The target was a luciferase-like monooxygenase from Actinomycetota: MDFGLVLQTDPPASSVVGLMRRAERNGFRYGWTFDSAVLWQEPFVIYSQILEHTEHLVVGPMVTNPGTRTWEVTASTFATLNDMFGNRTVCGIGRGDSAMRVAGRAPNTLARLGEAIDVIRDLAEGREATVDGKALRIPWIKDGKLPVWMAAYDSAA

The starting binder was this nanobody: QVQLVESGGGLVQPGGSLRLSCAASGFTLFRPSRLAMGWFRQAPGQGLEAVAAISSDGGSTYYADSVKGRFTISRDNSKNTLYLQMNSLRAEDTAVYYCAAFWYFNSTNVVSALYWGQGTLVTVSS

Folding the sequences together gives this model.
Amino acid sequence: MDFGLVLQTDPPASSVVGLMRRAERNGFRYGWTFDSAVLWQEPFVIYSQILEHTEHLVVGPMVTNPGTRTWEVTASTFATLNDMFGNRTVCGIGRGDSAMRVAGRAPNTLARLGEAIDVIRDLAEGREATVDGKALRIPWIKDGKLPVWMAAYDSAA
Amino acid sequence: QVQLVESGGGLVQPGGSLRLSCAASGFTLFRPSRLAMGWFRQAPGQGLEAVAAISSDGGSTYYADSVKGRFTISRDNSKNTLYLQMNSLRAEDTAVYYCAAFWYFNSTNVVSALYWGQGTLVTVSS
């Protein structure tokens, strides 16, 4: 059983990084943040700082969603972090009920979520995917690997 | 801010019982009724150990092998309160017990604490 810690990206960013370093030293394998860029600081910027100042910690959102960024932007962001720091990210994703509500938008469907998972993973691992009817591929990815994990909203099992 | 406050710890003889409670308050973004909750413990000089967990609706439970049959986890979502009934206590159950509210990802062995309590000390000695 591996442990993770979930933080909000409340300023100052140095405190978030400091807590994640402490979590790593205390045996936490995963460092997560919320993805609510209006309520807190933009999390992917913070991930680059966390990864720079840790050695083994795996980071990512708990959770992002398919609606607040285009899927190719999400994939490119993860692929960039993984290229910089050695495949130390996980895409935690869900419907985004809270983040979509803050943005004044309807929640994503389960079908939309499933489609986003496949596209984000394929693009971030250097495979071709179709986005809005257009074939895309991220051409600079060499050995990218991106686990995409789905949160268990209201499914307590 | 979200707070988890444990209570019910103390000194007890081997073979005795304690009931721990964890009251959750201060929610603005996430209700505790939508989160899995659990008990973790840390004995002096030891790592953190998961003791028991319960799903958000109470339908699924987990117990460490060391406590199966002796401990019972439960929750009352109307009171935002988590419980741990500890029976047949042993010296090796001596630890600080932490309440946590957490999510998990499907098909993983990763437990991720969203909120933590400050802990309550349980001492089992004669």

The site centred on the target's N-terminal stretch, M1 to V6, with F28, Y30, W32, F34, M62 and W149 nearby. The nanobody's CDR3 loop ran alongside that stretch, making backbone hydrogen bonds. Numbering is sequential along each chain and follows no antibody scheme. All structures were predicted, and every outcome was computed from them, not measured.

The first variant changed R to A at position 34, S to T at 60, T to L at 108 and S to G at 112. It ranked far worse and could not be placed reliably. Binder S112 had contacted target G4 and M62 and hydrogen-bonded to W32; losing its side chain was one possible cause.

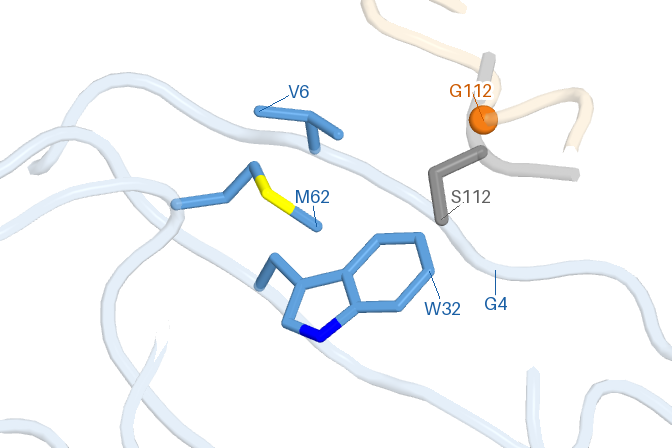
S to G at 112 near target G4, V6, W32 and M62, with the old side chain gray, the new residue orange and the target blue. Only one of the repeated predictions is pictured each time, with dashes for its possible hydrogen bonds; the text goes by what most predictions agree on, which may be fewer bonds.

Changing A to S at position 113 was predicted to be severely damaging, leaving no dependable pose. The alanine's backbone had bonded to target G4 and V6. Serine can make the same bonds, so its polar hydroxyl may have been the problem.

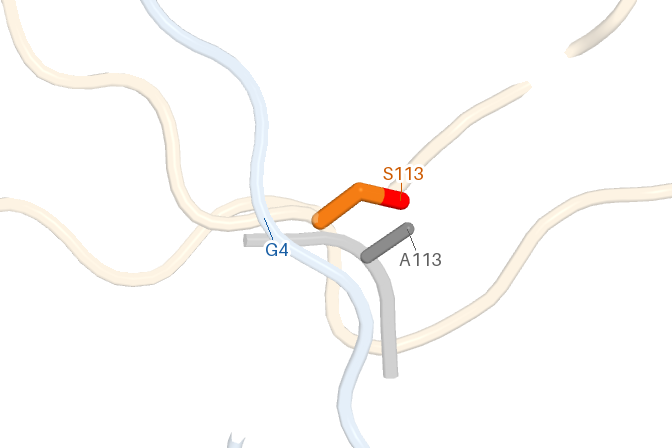
A to S at 113 beside target G4.

Next came W to F at position 103 with F to L at 105, which fell far behind in the prediction. Binder W103 had rested against target M62, and F105 against a patch including W32, M62 and W149. With both side chains smaller, no convincing complex emerged.

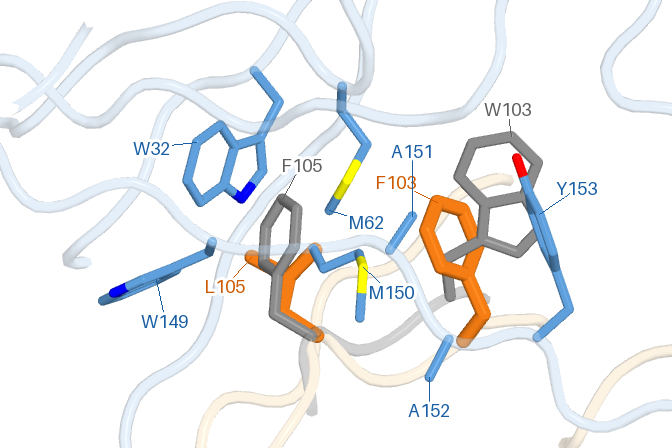
W to F at 103 and F to L at 105 among target W32, M62 and W149.

With Y to Q at position 62 and Y to F at 104, the modelled interaction got stronger. Position 62 lost its contact with target M1, while 104 kept only its backbone bond to A152, giving up A156. These losses did not explain the gain, but the variant became the working design.

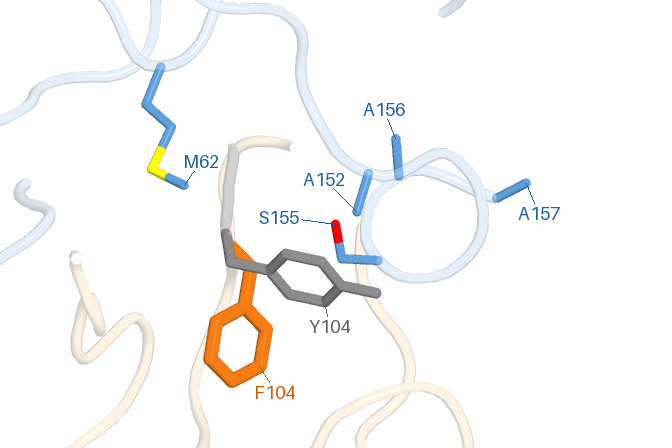
Y to F at 104 near target A152, S155 and A156.

The following variant reversed both, Q to Y at position 62 and F to Y at 104, and added A to I at 113 and L to I at 114. It ranked better still and was carried forward. Binder I113 kept the backbone bonds and reached target F28, plausibly helping because isoleucine is hydrophobic and suits an extended strand. I114 held target V6 but lost F34, binder F105 lost part of its patch, and neither restored tyrosine made steady contact.

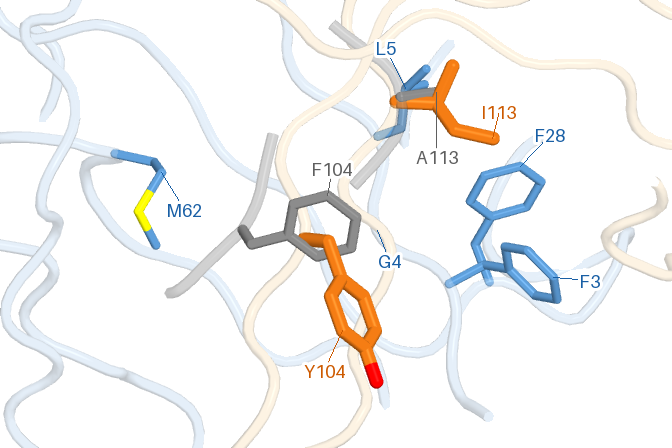
A to I at 113 and F to Y at 104, with target G4, F28 and M62.

Changing L to Y at position 29 and N to F at 109 weakened the modelled interaction. Binder Y29 gained contacts with target W40 and S98, while F109 kept the backbone bond to D2 but lost M1. The large ring may have fitted poorly there.

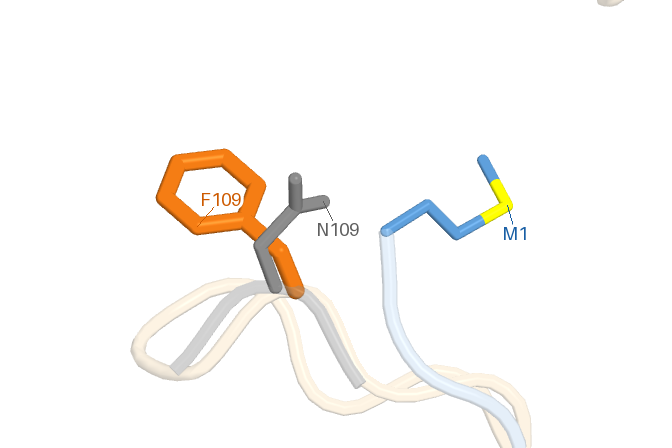
N to F at 109 beside target M1.

A variant with R to H at position 34, N to L at 109, V to D at 111 and S to V at 112 ranked far worse, its placement uncertain. Binder V111 had lain against target M1 and F3, probably poor neighbours for a charge. Valine at 112 also lacked the hydroxyl that had bonded to target W32.

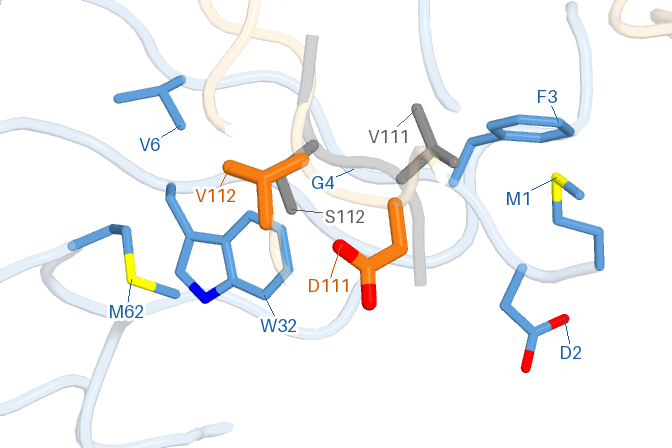
V to D at 111 and S to V at 112 near target M1, F3 and W32.

Combining R to N at position 34, F to I at 105, S to T at 112 and I to Y at 113 was predicted to be very damaging. No reliable pose remained. Tyrosine may have been too bulky where isoleucine had met target F28, though the other changes could have contributed.

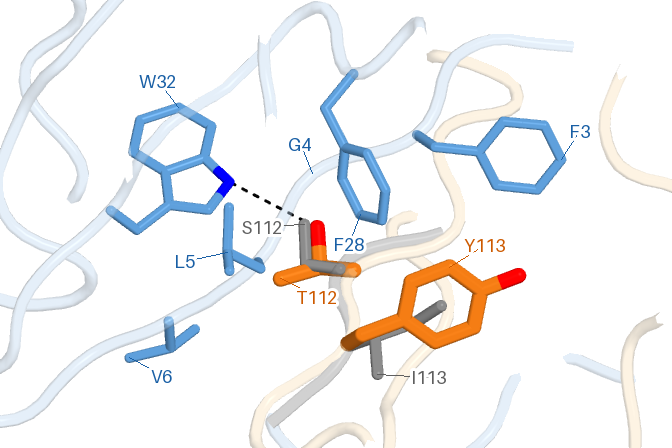
I to Y at 113 and S to T at 112 near target V6, F28 and W32.

On its own, I to H at position 113 came out far behind, again without a trustworthy pose. Taken with the serine and tyrosine results, this suggested that the space by target F28 favoured a nonpolar, aliphatic side chain.

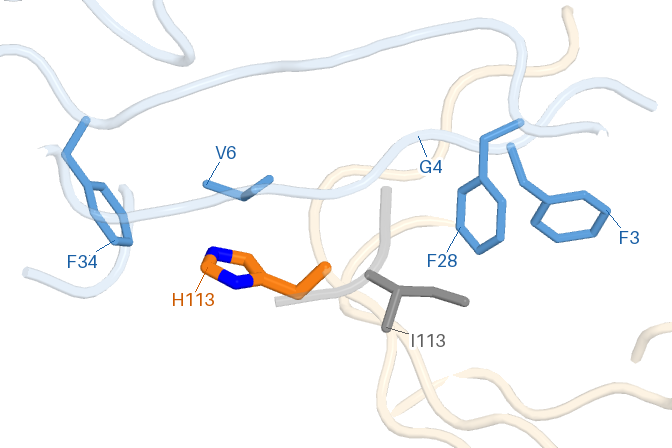
I to H at 113 among target F3, G4, V6 and F28.

Then F to L at position 105, made alone, came out ahead and joined the working design. Leucine kept target W149 but let go of M62 and A151, so the contacts offered no clear reason. The same change had earlier been part of a far worse variant, whose change at 103 or different background may have been responsible.

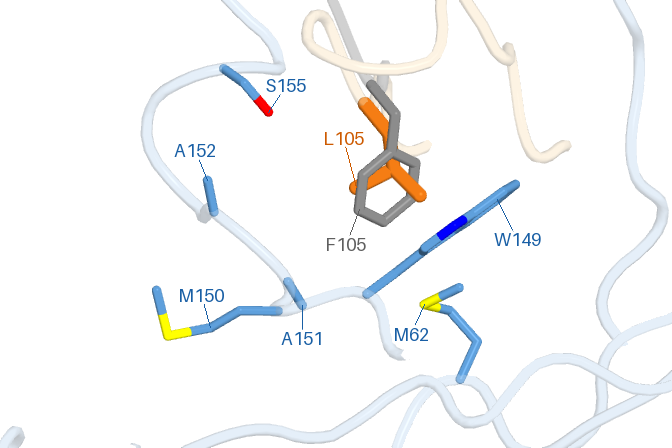
F to L at 105 near target M62, W149 and A151.

The modelled interaction got much weaker with R to Y at position 34, S to R at 55, S to G at 60 and V to A at 110. Binder V110 had touched target D2, Y30 and W149, whereas the shorter alanine reached only Y30. Position 34 also lost target Y153, and the pose shifted. Reduced packing was a plausible cause.

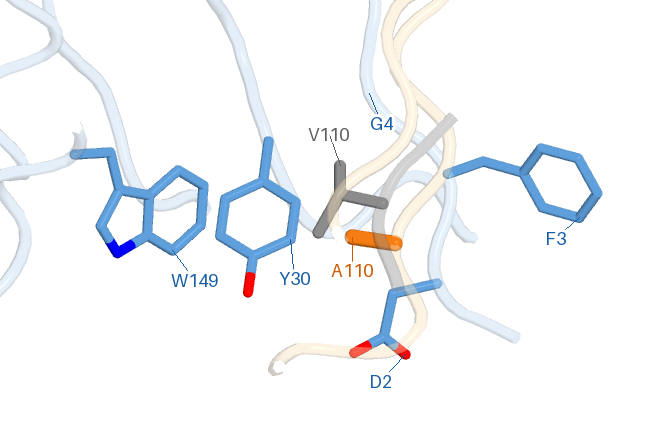
V to A at 110 near target D2, Y30 and W149.

Changing A to L at position 36, Y to M at 62, N to D at 109 and V to T at 110 was predicted to be tolerated, and the working design stayed as it was. Binder D109 added a hydrogen bond to the backbone of target M1, while T110 retained only Y30. Gain and loss may have cancelled.

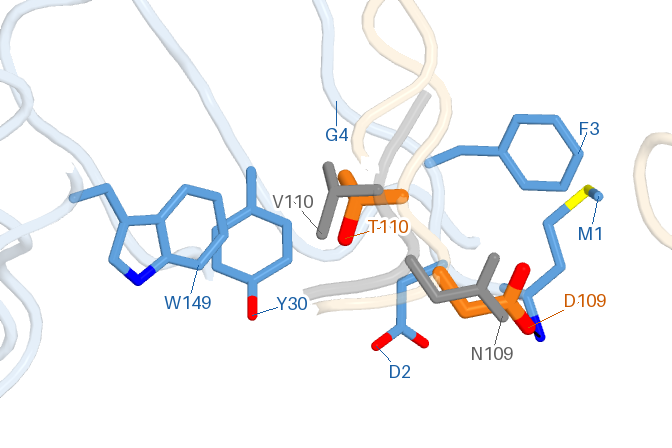
V to T at 110 and N to D at 109 near target M1, D2, Y30 and W149.

Another variant carried F to Y at position 30, W to L at 103, Y to D at 104 and N to G at 109, and ranked far worse. In a shifted pose, position 103 traded target F34 and M62 for Y153, and the flexible G109 lost the backbone bond to D2. New contacts from binder L29 and Y30 apparently did not compensate.

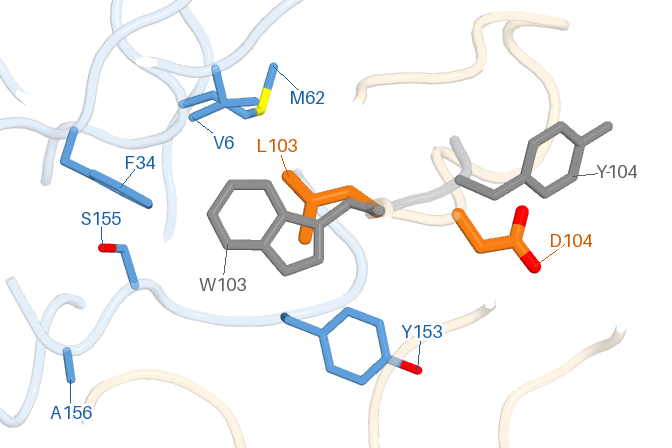
W to L at 103 and Y to D at 104 near target F34, M62 and Y153.

With S to F at position 112, the design fell behind in the prediction. The ring touched target V6, W32, M62 and W149 but gave up the hydrogen bond to W32. The binder moved, its W103 losing M62 and its L105 losing W149, which suggested that the ring crowded its neighbours out.

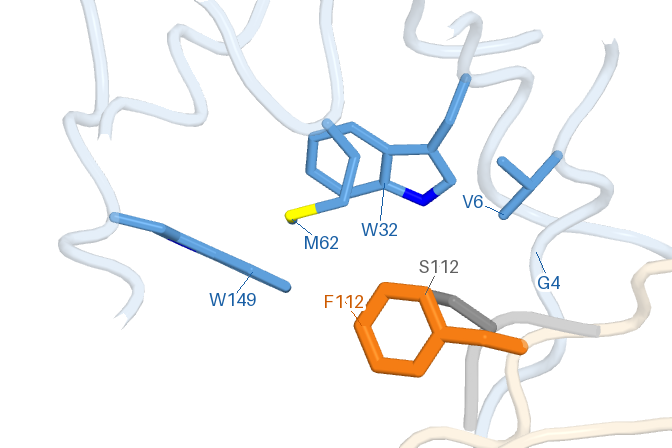
S to F at 112 among target V6, W32, M62 and W149.

Changing R to L at position 34 and A to M at 36 left the ranking about level, and neither was kept. The pose shifted, binder L34 only grazed target A152, and M36 found no steady partner. The arginine's contact with target Y153 thus seemed dispensable.

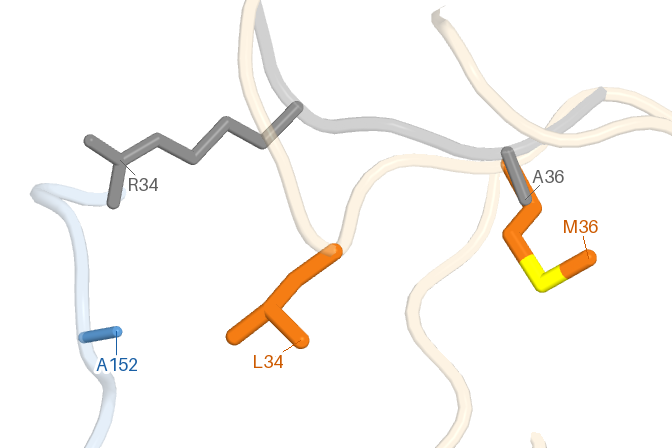
R to L at 34 and A to M at 36 near target A152, with the old binder laid onto the new pose.

Changing T to Y at position 108 made little difference to the prediction and was not adopted. Tyrosine kept the contact with target W149 and added a hydrogen bond to the M150 backbone, so an extra bond did not guarantee a better rank.

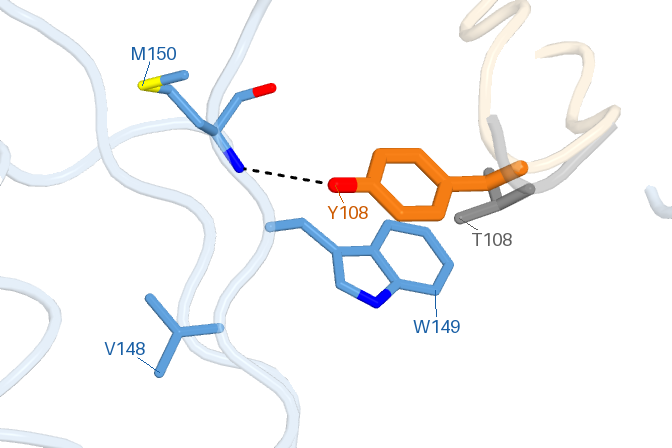
T to Y at 108 beside target V148, W149 and M150.

The best design overall ranked far above the start, and carried F to L at position 105, A to I at 113 and L to I at 114: QVQLVESGGGLVQPGGSLRLSCAASGFTLFRPSRLAMGWFRQAPGQGLEAVAAISSDGGSTYYADSVKGRFTISRDNSKNTLYLQMNSLRAEDTAVYYCAAFWYLNSTNVVSIIYWGQGTLVTVSS

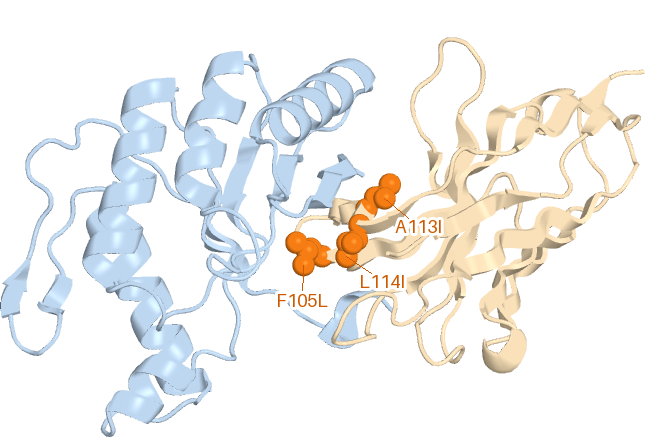
The final complex, with the target pale blue, the binder pale orange and the side chains that differ from the start as orange spheres.

What the predictions favoured was a CDR3 paired with the target's first strand, through backbone bonds from binder positions 109, 111 and 113 to target D2, G4 and V6. Along it they preferred aliphatic side chains: valine at 110 against target Y30 and W149, valine at 111 against M1 and F3, and isoleucines at 113 and 114 against F28 and V6. The best design also had a small, hydrogen-bonding serine at 112 facing target W32, tryptophan at 103 over F34 and M62, and leucine at 105 on W149.

The clearest things to avoid were serine or histidine at 113 and a bulky ring at 112. A charge at 111 and much smaller side chains at 103 or 110 also looked unfavourable, although they were only tried alongside other changes.